Biochemist: The target is a DNA repair RadC-like protein from Novosphingobium: MLSRDFPPLLADMMGPLAREVLLIAYLDTHGHALGHVFLGGEDANAVHGRYRPLIAPALRLGAAGFLLAHNHPSGDPRPSAADIRATHGLQALGRALELEFADHLVVGGRQVTSMRACGLLGGRIERRRRAA

The starting antibody Fv, numbered sequentially along each chain, is: VH: QVQLVQSGAEVKKPGASVKVSCKASGYIFTMRPIHWVRQAPGQGLEWMGWIRPVNGNTNYAQKVQGRVTMTADTSTSTAYMDLRSLRSDDTAVYYCARPGGFISIGVWGQGTTVTVSS VL: DIVMTQTPLSLSVTPGQPASISCKSSQSVLNWLGFIRLYWYLQKPGQPPQLLIYEASKRASGVPDRFSGSGSGTDFTLKISRVEAEDVGIYYCMQSLQEPETFGQGTKVEIK

The two are predicted to dock like this:
């Protein structure tokens, strides 16, 4: 179950990794985990910017939303420009499918940066909640 | 346009059961749970539980646990709420609803009046 | 269970005047992700409830901007800046931090 203890757990688990790894946690309406996927760095880049493999499990699980986390092997917990662009793309795709984007957590060493807390998530178009 | 269309009004005697249907359209039926909420005459709203059509998982409010069964038919995009051993205090309008994103109860059906009387 | 308490239970308003409804939860409805799990619904006469406000302060699509929500922690407020005849009905707050989802008792708003 995801909780306040999740970011420290991510730091312990992902911070020491020598390679970039992306975690996607798929959430129910209360923010509880329905499942997850780990992807390696090359898969996380999704050659050609393909997002469908990241969203497909959300559809199969009936997820209400998802959370992203990845590590920087450098130990730098600051999101890169590429991280921000990829995040905004996934937010837009999620909105079109009525999937809530909870956050993107960046692990560097023992630190975790929340992109939501830093104001780095893309702007929100008022959603058509009736369709939900 | 998302729509939830419910079956018609029912009149039942105490001890009987009722099965209310909720046909969904305008979205991928398996992507969202269906919630059931009821409202007794002149009363507020009472959550009864949900079903996830993708896998059939359910969670029922404690007050109706043991008397309710929620099911879903993915081939017809229809959810069902079966309430057994009816009592007069089960007289209510029964609503289905589905969430949107993290909004647990977003779009509502039109309601189904169930009257339990001798 | 999280108890939701609304005040007042009934409100009679002159058209064009403001209205304010309070909702208090028995515990915080902020989840670990930072989302406020507080919602407002309007049930117009003879209709099912409809969503007005989500996450305490965000208007659902199609909801006029005369409706606004505010609050945090356990204390929440729905305001209607200028009540119109179409706003008549029963207003409910609801929490979705944890199951069971629970509603306030409702506030009946009438035009006088």
């Amino acid at each position: 179950m995801l909780s306040r203890d999740f970011p420290p757990l991510l730091a312990d688990m992902m911070g020491p990794l020598a390679r970039e790894v992306l975690l996607i946690a798929y959430l129910d309406t209360h923010g509880h985990a329905l499942g997850h996927v780990f992807l390696g760095g090359e898969d996380a880049n999704a050659v050609h910017g393909r997002y469908r493999p990241l969203i497909a499990p959300a559809l199969r699980l009936g997820a209400a939303g998802f959370l992203l986390a990845h590590n920087h092997p450098s130990g730098d917990p600051r999101p890169s420009a590429a991280d921000i662009r990829a995040t905004h793309g996934l937010q837009a795709l999620g909105r079109a499918l009525e999937l809530e984007f909870a956050d993107h957590l960046v692990v560097g060493g023992r630190q975790v940066t929340s992109m939501r807390a830093c104001g780095l998530l893309g702007g929100r178009i008022e959603r058509r909640r009736r369709a939900a | 346009q998302v729509q939830l269309v419910q079956s018609g009004a029912e009149v039942k005697k105490p001890g009987a059961s009722v099965k209310v249907s909720c046909k969904a359209s305008g979205y991928i039926f398996t992507m969202r749970p269906i919630h059931w909420v009821r409202q007794a005459p002149g009363q507020g709203l009472e959550w009864m539980g949900w079903i996830r059509p993708v896998n059939g998982n359910t969670n029922y409010a404690q007050k109706v646990q043991g008397r309710v069964t929620m099911t879903a038919d993915t081939s017809t995009s229809t959810a069902y709420m079966d309430l057994r051993s009816l009592r007069s205090d089960d007289t209510a309008v029964y609503y289905c609803a589905r969430p949107g994103g993290f909004i647990s109860i977003g779009v509502w059906g039109q309601g189904t009046t169930v009257t339990v009387s001798s | 269970d999280i108890v939701m308490t609304q005040t007042p239970l009934s409100l009679s308003v002159t058209p064009g005047q403001p209205a304010s409804i309070s909702c208090k939860s028995s515990q915080s409805v902020l989840n670990w992700l930072g989302f406020i799990r507080l919602y407002w619904y309007l049930q117009k006469p003879g209709q099912p409830p409809q969503l007005l406000i989500y996450e305490a302060s965000k208007r659902a699509s199609g909801v006029p901007d005369r409706f606004s929500g505010s609050g945090s922690g356990t204390d929440f407020t729905l305001k209607i800046s200028r009540v119109e005849a179409e706003d008549v009905g029963i207003y409910y707050c609801m929490q979705s931090l944890q199951e069971p989802e629970t509603f306030g008792q409702g506030t009946k708003v009438e035009i006088k």

Structural biologist: Every structure and binding effect here is a computational judgment of a predicted interface, not a measurement.

Biochemist: Does light Ser61→Asp make the antibody bind better?

Structural biologist: No, predicted binding stays about the same. Neither serine nor aspartate at this CDR-L2 position holds a lasting contact with the target, so the added charge seems to have little to act on. The starting design remains the incumbent.

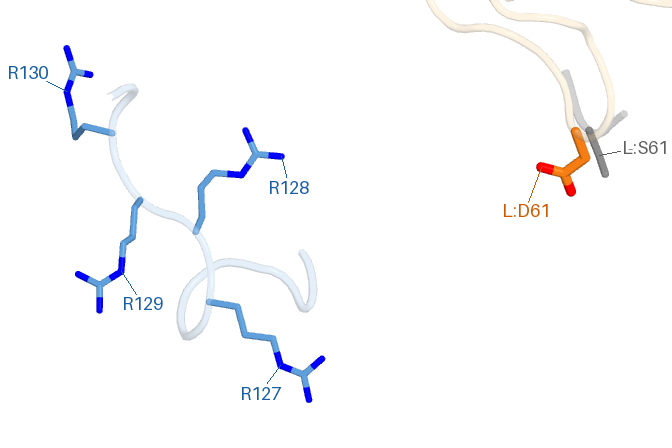
Light Ser61→Asp, with the old side chain in gray, the new one in orange and target Arg127, Arg128, Arg129 and Arg130 in blue. Each close-up shows one of several predicted models, with close polar atoms joined by dashes; the discussion ignores those that don't recur across predictions.

Biochemist: Can you help me understand how light Phe35→Ile affects recognition?

Structural biologist: Recognition is predicted to suffer. The CDR-L1 phenylalanine rests against target Ala102 and Arg116, whereas isoleucine only grazes Arg116, probably lacking the ring's reach and flat face. Elsewhere, heavy Arg52 trades its hydrogen bond to the target Gly62 backbone for a salt bridge with target Asp28.

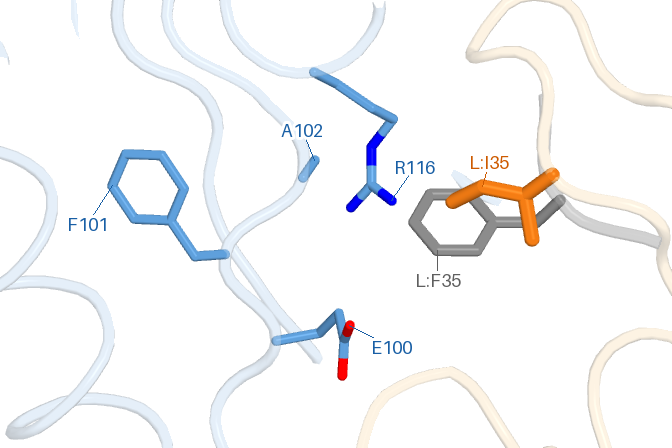
Light Phe35→Ile, with target Glu100, Phe101, Ala102 and Arg116.

Biochemist: Is heavy Arg32→Lys deleterious to binding?

Structural biologist: No, it is predicted to be neutral. This CDR-H1 arginine hydrogen-bonds to the backbone of target Ala63, Leu97 and Glu98. Lysine keeps only the Glu98 bond, while the light Leu33 backbone gains one to target Arg116. A long, positive donor may be enough here, but the incumbent keeps arginine.

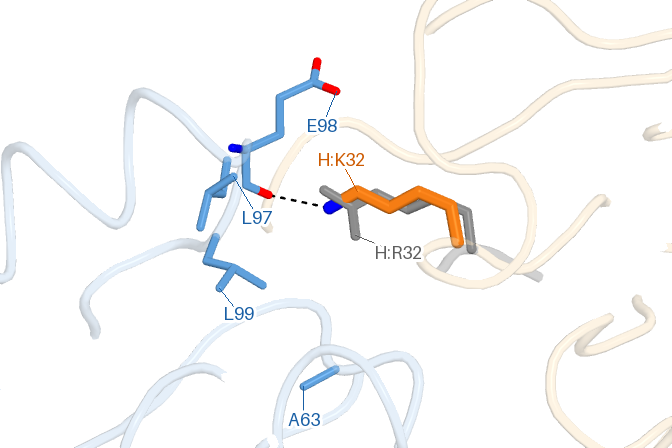
Heavy Arg32→Lys, with target Ala63, Leu97, Glu98 and Leu99.

Biochemist: Is heavy Pro99→Met a gain-of-affinity substitution?

Structural biologist: No, it reduces predicted affinity. Proline in CDR-H3 sits against target Thr29, and methionine finds no stable partner. The antibody shifts, gaining some contacts, but heavy Arg32 loses its bonds to target Ala63 and Leu97, and heavy Arg52 leaves target Leu34. Proline's rigid ring may help set the loop's shape.

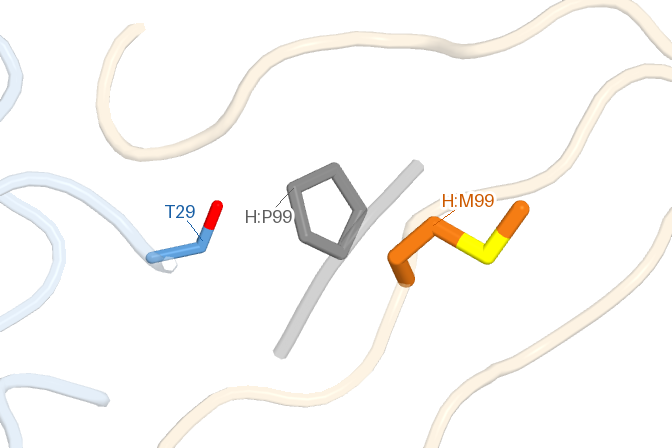
Heavy Pro99→Met, with target Thr29.

Biochemist: Would the heavy Arg52→Gly + light Ser61→Gln variant outcompete the incumbent?

Structural biologist: No, it is expected to lose by a wide margin, and it cannot be placed reliably on the target. Heavy Arg52 in CDR-H2 lies against target Leu34 and hydrogen-bonds to the target Gly62 backbone, while light Ser61 has no persistent contact. Removing the arginine side chain is the likelier cause, though the pair doesn't isolate it.

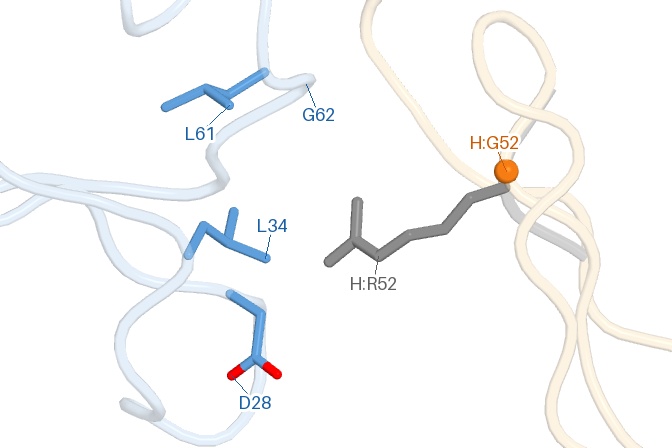
Heavy Arg52→Gly, with target Asp28, Leu34, Leu61 and Gly62.

Biochemist: Does heavy Gly101→Val improve binding?

Structural biologist: No, predicted binding is far worse, with no dependable binding geometry. This CDR-H3 glycine just brushes target Thr29, Ala64, Glu98 and Glu100. I infer that a branched side chain either finds no room there or disfavors a backbone conformation that glycine adopts easily.

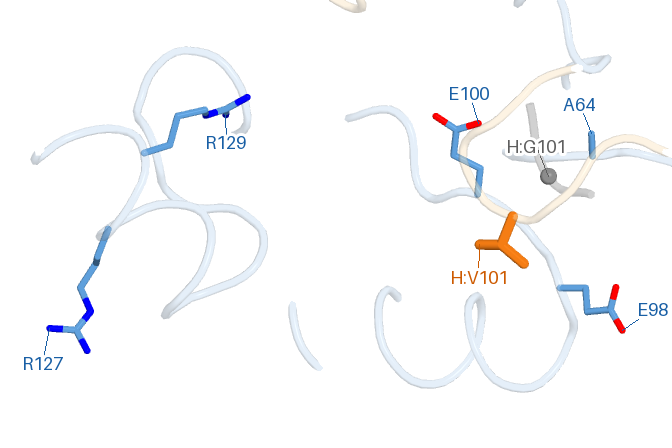
Heavy Gly101→Val, with target Ala64, Glu98, Glu100, Arg127 and Arg129.

Biochemist: What does light Glu101→Arg do to recognition?

Structural biologist: Recognition suffers severely in the prediction, and the antibody's placement becomes uncertain. The CDR-L3 glutamate hydrogen-bonds to target His30. Arginine replaces a negative acceptor with a longer, positive donor, which plausibly suits that histidine poorly.

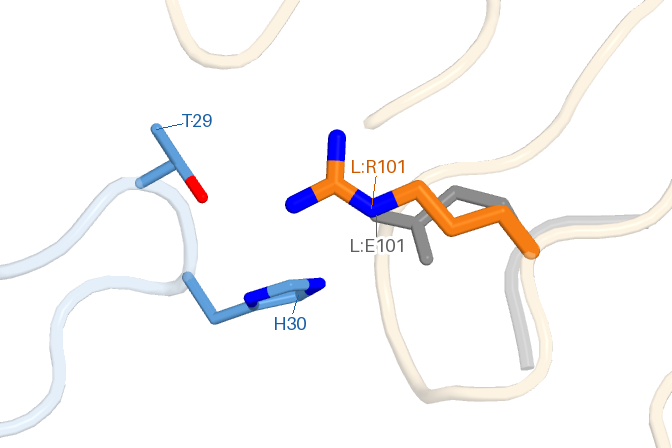
Light Glu101→Arg, laid onto the incumbent's pose, with target Thr29 and His30.

Biochemist: Is light Trp32→Val deleterious?

Structural biologist: Yes, it is predicted to be. The CDR-L1 tryptophan spreads across the target's N-terminal Leu2, Ser3, Arg4 and Phe6, and valine reaches only Ser3. Both side chains are hydrophobic, so the breadth of the indole ring is probably what matters.

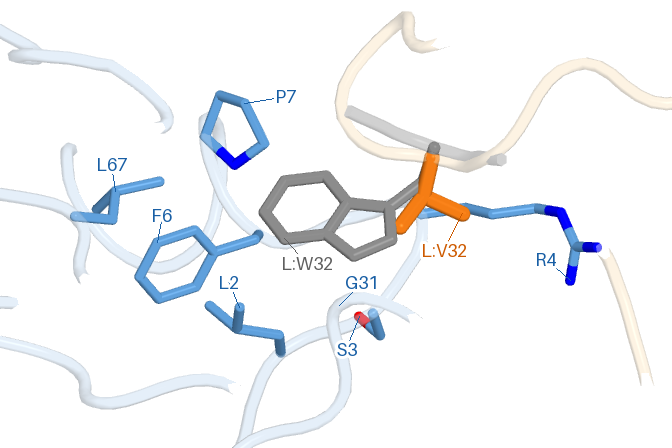
Light Trp32→Val, with target residues including Leu2, Ser3, Arg4 and Phe6.

Biochemist: Would you expect light Glu101→Gln to raise affinity?

Structural biologist: No, computed affinity falls, though less than with arginine. Glutamine touches target His30 without the hydrogen bond, and the antibody repositions. Light Glu99 and the light Ser96 backbone now bond to that histidine, but heavy Arg52 loses target Leu34 and Gly62, and heavy Arg32 loses target Leu97. Since glutamine is about glutamate's size, both substitutions at this position suggest a preference for the carboxylate.

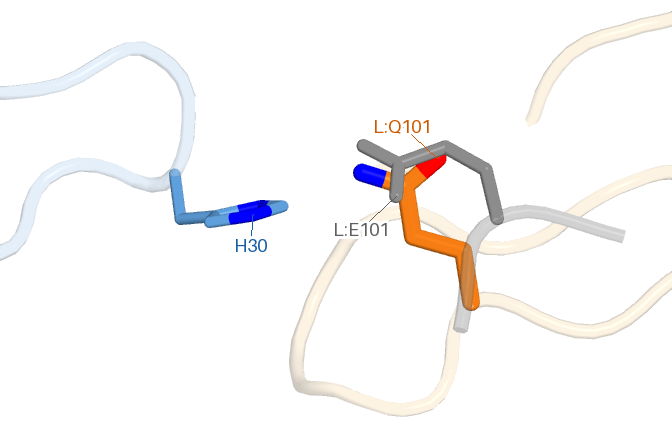
Light Glu101→Gln, with target His30.

Biochemist: Would heavy Gly100→Lys + light Arg37→Tyr beat the incumbent to the target?

Structural biologist: Plausibly not; they are modelled as evenly matched. In CDR-L1, tyrosine preserves arginine's hydrogen bond to the target Thr29 backbone and adds packing against target Thr29 and His30. Heavy position 100 stays unengaged either way. A close approach between like charges, light Glu55 and target Glu100, also disappears. The contacts don't explain why this brings no gain, and neither substitution is kept.

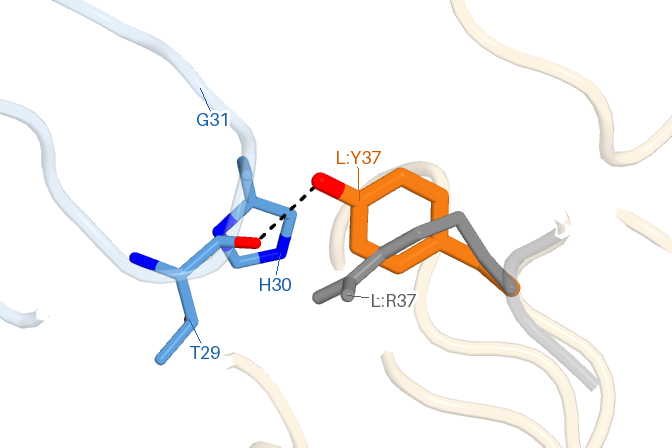
Light Arg37→Tyr, with target Thr29, His30 and Gly31.

Biochemist: Does heavy Met31→Arg + light Gly34→Lys make it bind better?

Structural biologist: Yes, predicted binding goes up, and this variant becomes the incumbent. Arginine in CDR-H1 leans on target Leu59 as methionine does, presumably through its aliphatic stem. Lysine in CDR-L1 skims target Arg116, where glycine has no regular contact. These small differences don't explain the gain, and neither substitution can be credited alone.

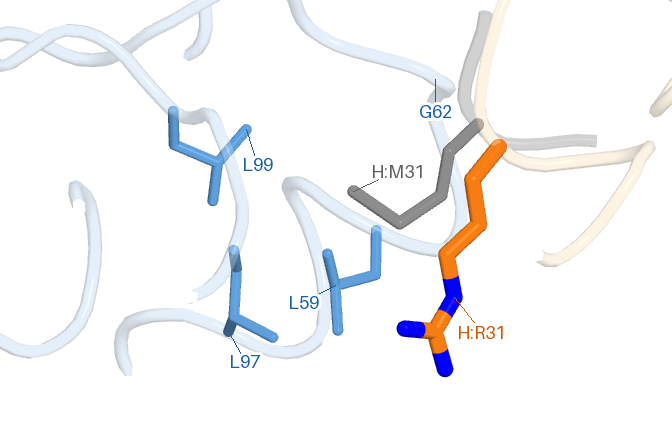
Heavy Met31→Arg, with target Leu59, Gly62, Leu97 and Leu99.

Biochemist: I wonder how light Leu33→Asp + light Arg37→Leu affects recognition.

Structural biologist: Predicted recognition drops sharply, and no trustworthy pose emerges. In the incumbent, the light Leu33 backbone hydrogen-bonds to target Arg116, and light Arg37 bonds to the target Thr29 backbone. A leucine side chain cannot replace that arginine's bond, and aspartate puts a charge where a hydrophobic group sat. Either or both could be responsible.

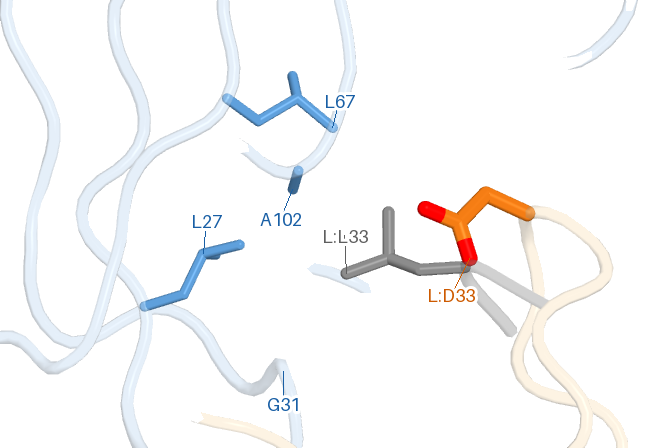
Light Leu33→Asp, with target Leu27, Gly31, Leu67 and Ala102.

Biochemist: Is heavy Ser104→Thr deleterious?

Structural biologist: No, it is predicted to be advantageous, and it joins the incumbent. The CDR-H3 serine simply rests against target Thr29, whereas threonine hydrogen-bonds to it. The extra methyl may hold the hydroxyl in a useful orientation. The gain comes despite light Trp32 losing a contact with target Pro7.

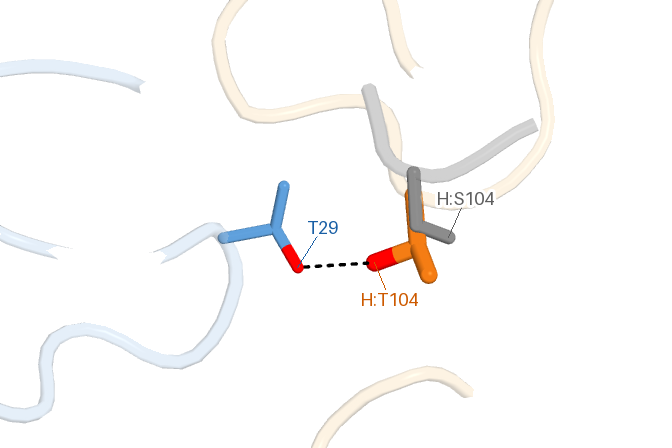
Heavy Ser104→Thr, with target Thr29.

Biochemist: Is heavy Arg31→Thr + light Ser96→Pro a gain-of-affinity pair?

Structural biologist: No, it greatly reduces predicted affinity. Threonine still meets target Leu59, and the CDR-L3 proline makes a backbone hydrogen bond to target His30, which serine only grazes. The cost may lie elsewhere: although heavy Gly101 gains a backbone bond to target Glu98, heavy Arg32 and Thr104 lose their bonds to target Ala63 and Thr29 respectively, and heavy Phe102 leaves target Gly65. The two substitutions' effects can't be separated.

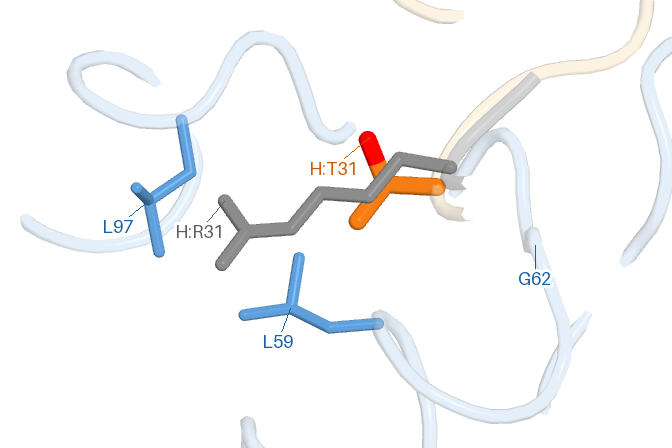
Heavy Arg31→Thr, with target Leu59, Gly62 and Leu97.

Biochemist: Would the heavy Gly100→Leu variant outcompete the incumbent?

Structural biologist: Yes, the prediction is that it would, so leucine is carried forward. Glycine at this CDR-H3 position brushes only target Glu98. Leucine extends that light touch to target Arg129, Arg130 and Ala131, and light Trp32 regains target Pro7. Added nonpolar surface may help, but such faint contacts are a thin explanation. Lysine here shows no gain, though it comes paired with another substitution in an earlier background.

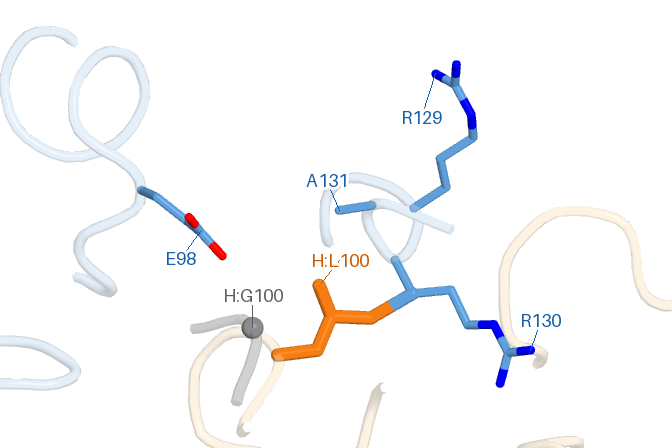
Heavy Gly100→Leu, with target Glu98, Arg129, Arg130 and Ala131.

Biochemist: Does heavy Arg31→Met + heavy Leu100→Gly give better binding?

Structural biologist: No, it is predicted to bind worse. Methionine keeps the contact with target Leu59, but glycine gives up leucine's glancing contacts. Light Trp32 also loses target Pro7, while heavy Arg32 gains a bond to the target Leu97 backbone. This agrees with leucine being useful, but leaves the contribution of heavy Arg31 unresolved.

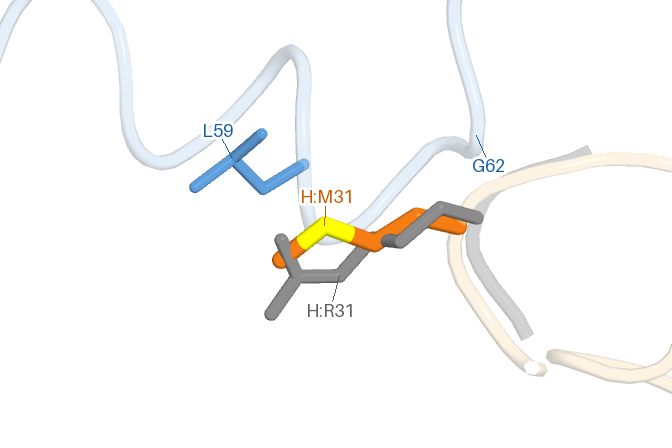
Heavy Arg31→Met, with target Leu59 and Gly62.

Biochemist: How does heavy Arg52→Trp affect recognition?

Structural biologist: Modelled recognition suffers. Tryptophan lies against target Gly62 but reproduces neither arginine's hydrogen bond to that backbone nor its packing with target Leu34, and light Trp32 slips off target Pro7. Together with the glycine variant, this suggests the site favors a long, flexible donor, which bulk alone cannot replace.

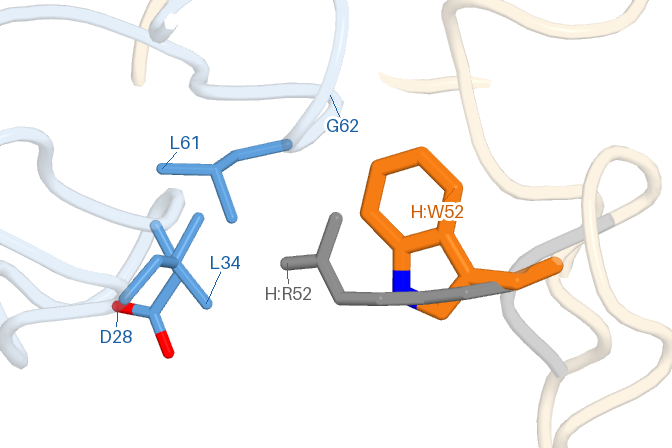
Heavy Arg52→Trp, with target Asp28, Leu34, Leu61 and Gly62.

Biochemist: Which design comes out best overall?

Structural biologist: The one carrying heavy Met31→Arg + heavy Gly100→Leu + heavy Ser104→Thr + light Gly34→Lys. It is predicted to bind far better than the start, with a confidently modelled interface. Its sequence is: VH: QVQLVQSGAEVKKPGASVKVSCKASGYIFTRRPIHWVRQAPGQGLEWMGWIRPVNGNTNYAQKVQGRVTMTADTSTSTAYMDLRSLRSDDTAVYYCARPLGFITIGVWGQGTTVTVSS VL: DIVMTQTPLSLSVTPGQPASISCKSSQSVLNWLKFIRLYWYLQKPGQPPQLLIYEASKRASGVPDRFSGSGSGTDFTLKISRVEAEDVGIYYCMQSLQEPETFGQGTKVEIK

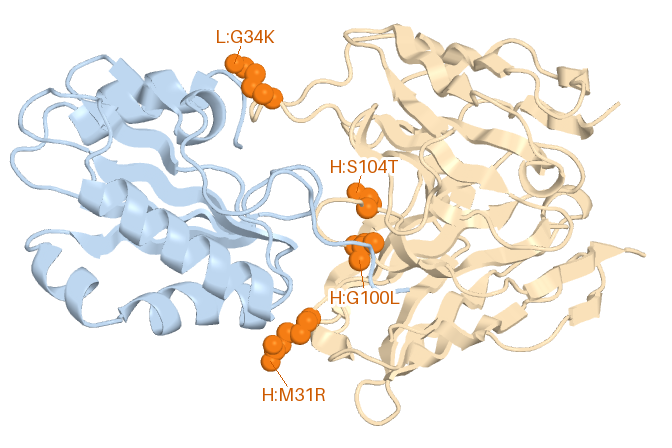
The whole final complex, with the target in pale blue, the antibody in pale orange and side chains that differ from the start as orange spheres.

Biochemist: So what does this target want from a binder?

Structural biologist: The predictions favor a close polar fit around the target's Thr29 and His30 loop: threonine at heavy 104, glutamate at light 101 and a hydrogen-bond donor such as arginine at light 37, with heavy Pro99 packed alongside. They also favor long, positive donors facing the target's backbone, meaning arginine at heavy 52 and arginine or lysine at heavy 32.

Broad aromatic rings supply much of the packing, with light Trp32 on the target's N-terminus and light Phe35 on target Ala102 and Arg116. Heavy Phe102 covers a patch including target Leu27, Ala64 and Ala102, and heavy Arg98 forms a salt bridge with target Glu98, although no variant tests either. Leucine is preferred to glycine at heavy 100, while heavy Arg31 and light Lys34 are supported only as a pair.

The predictions disfavor shrinking the CDR-L1 aromatics, replacing heavy Pro99 or Arg52, adding a branched side chain at heavy Gly101, and neutralizing or reversing the charge of light Glu101.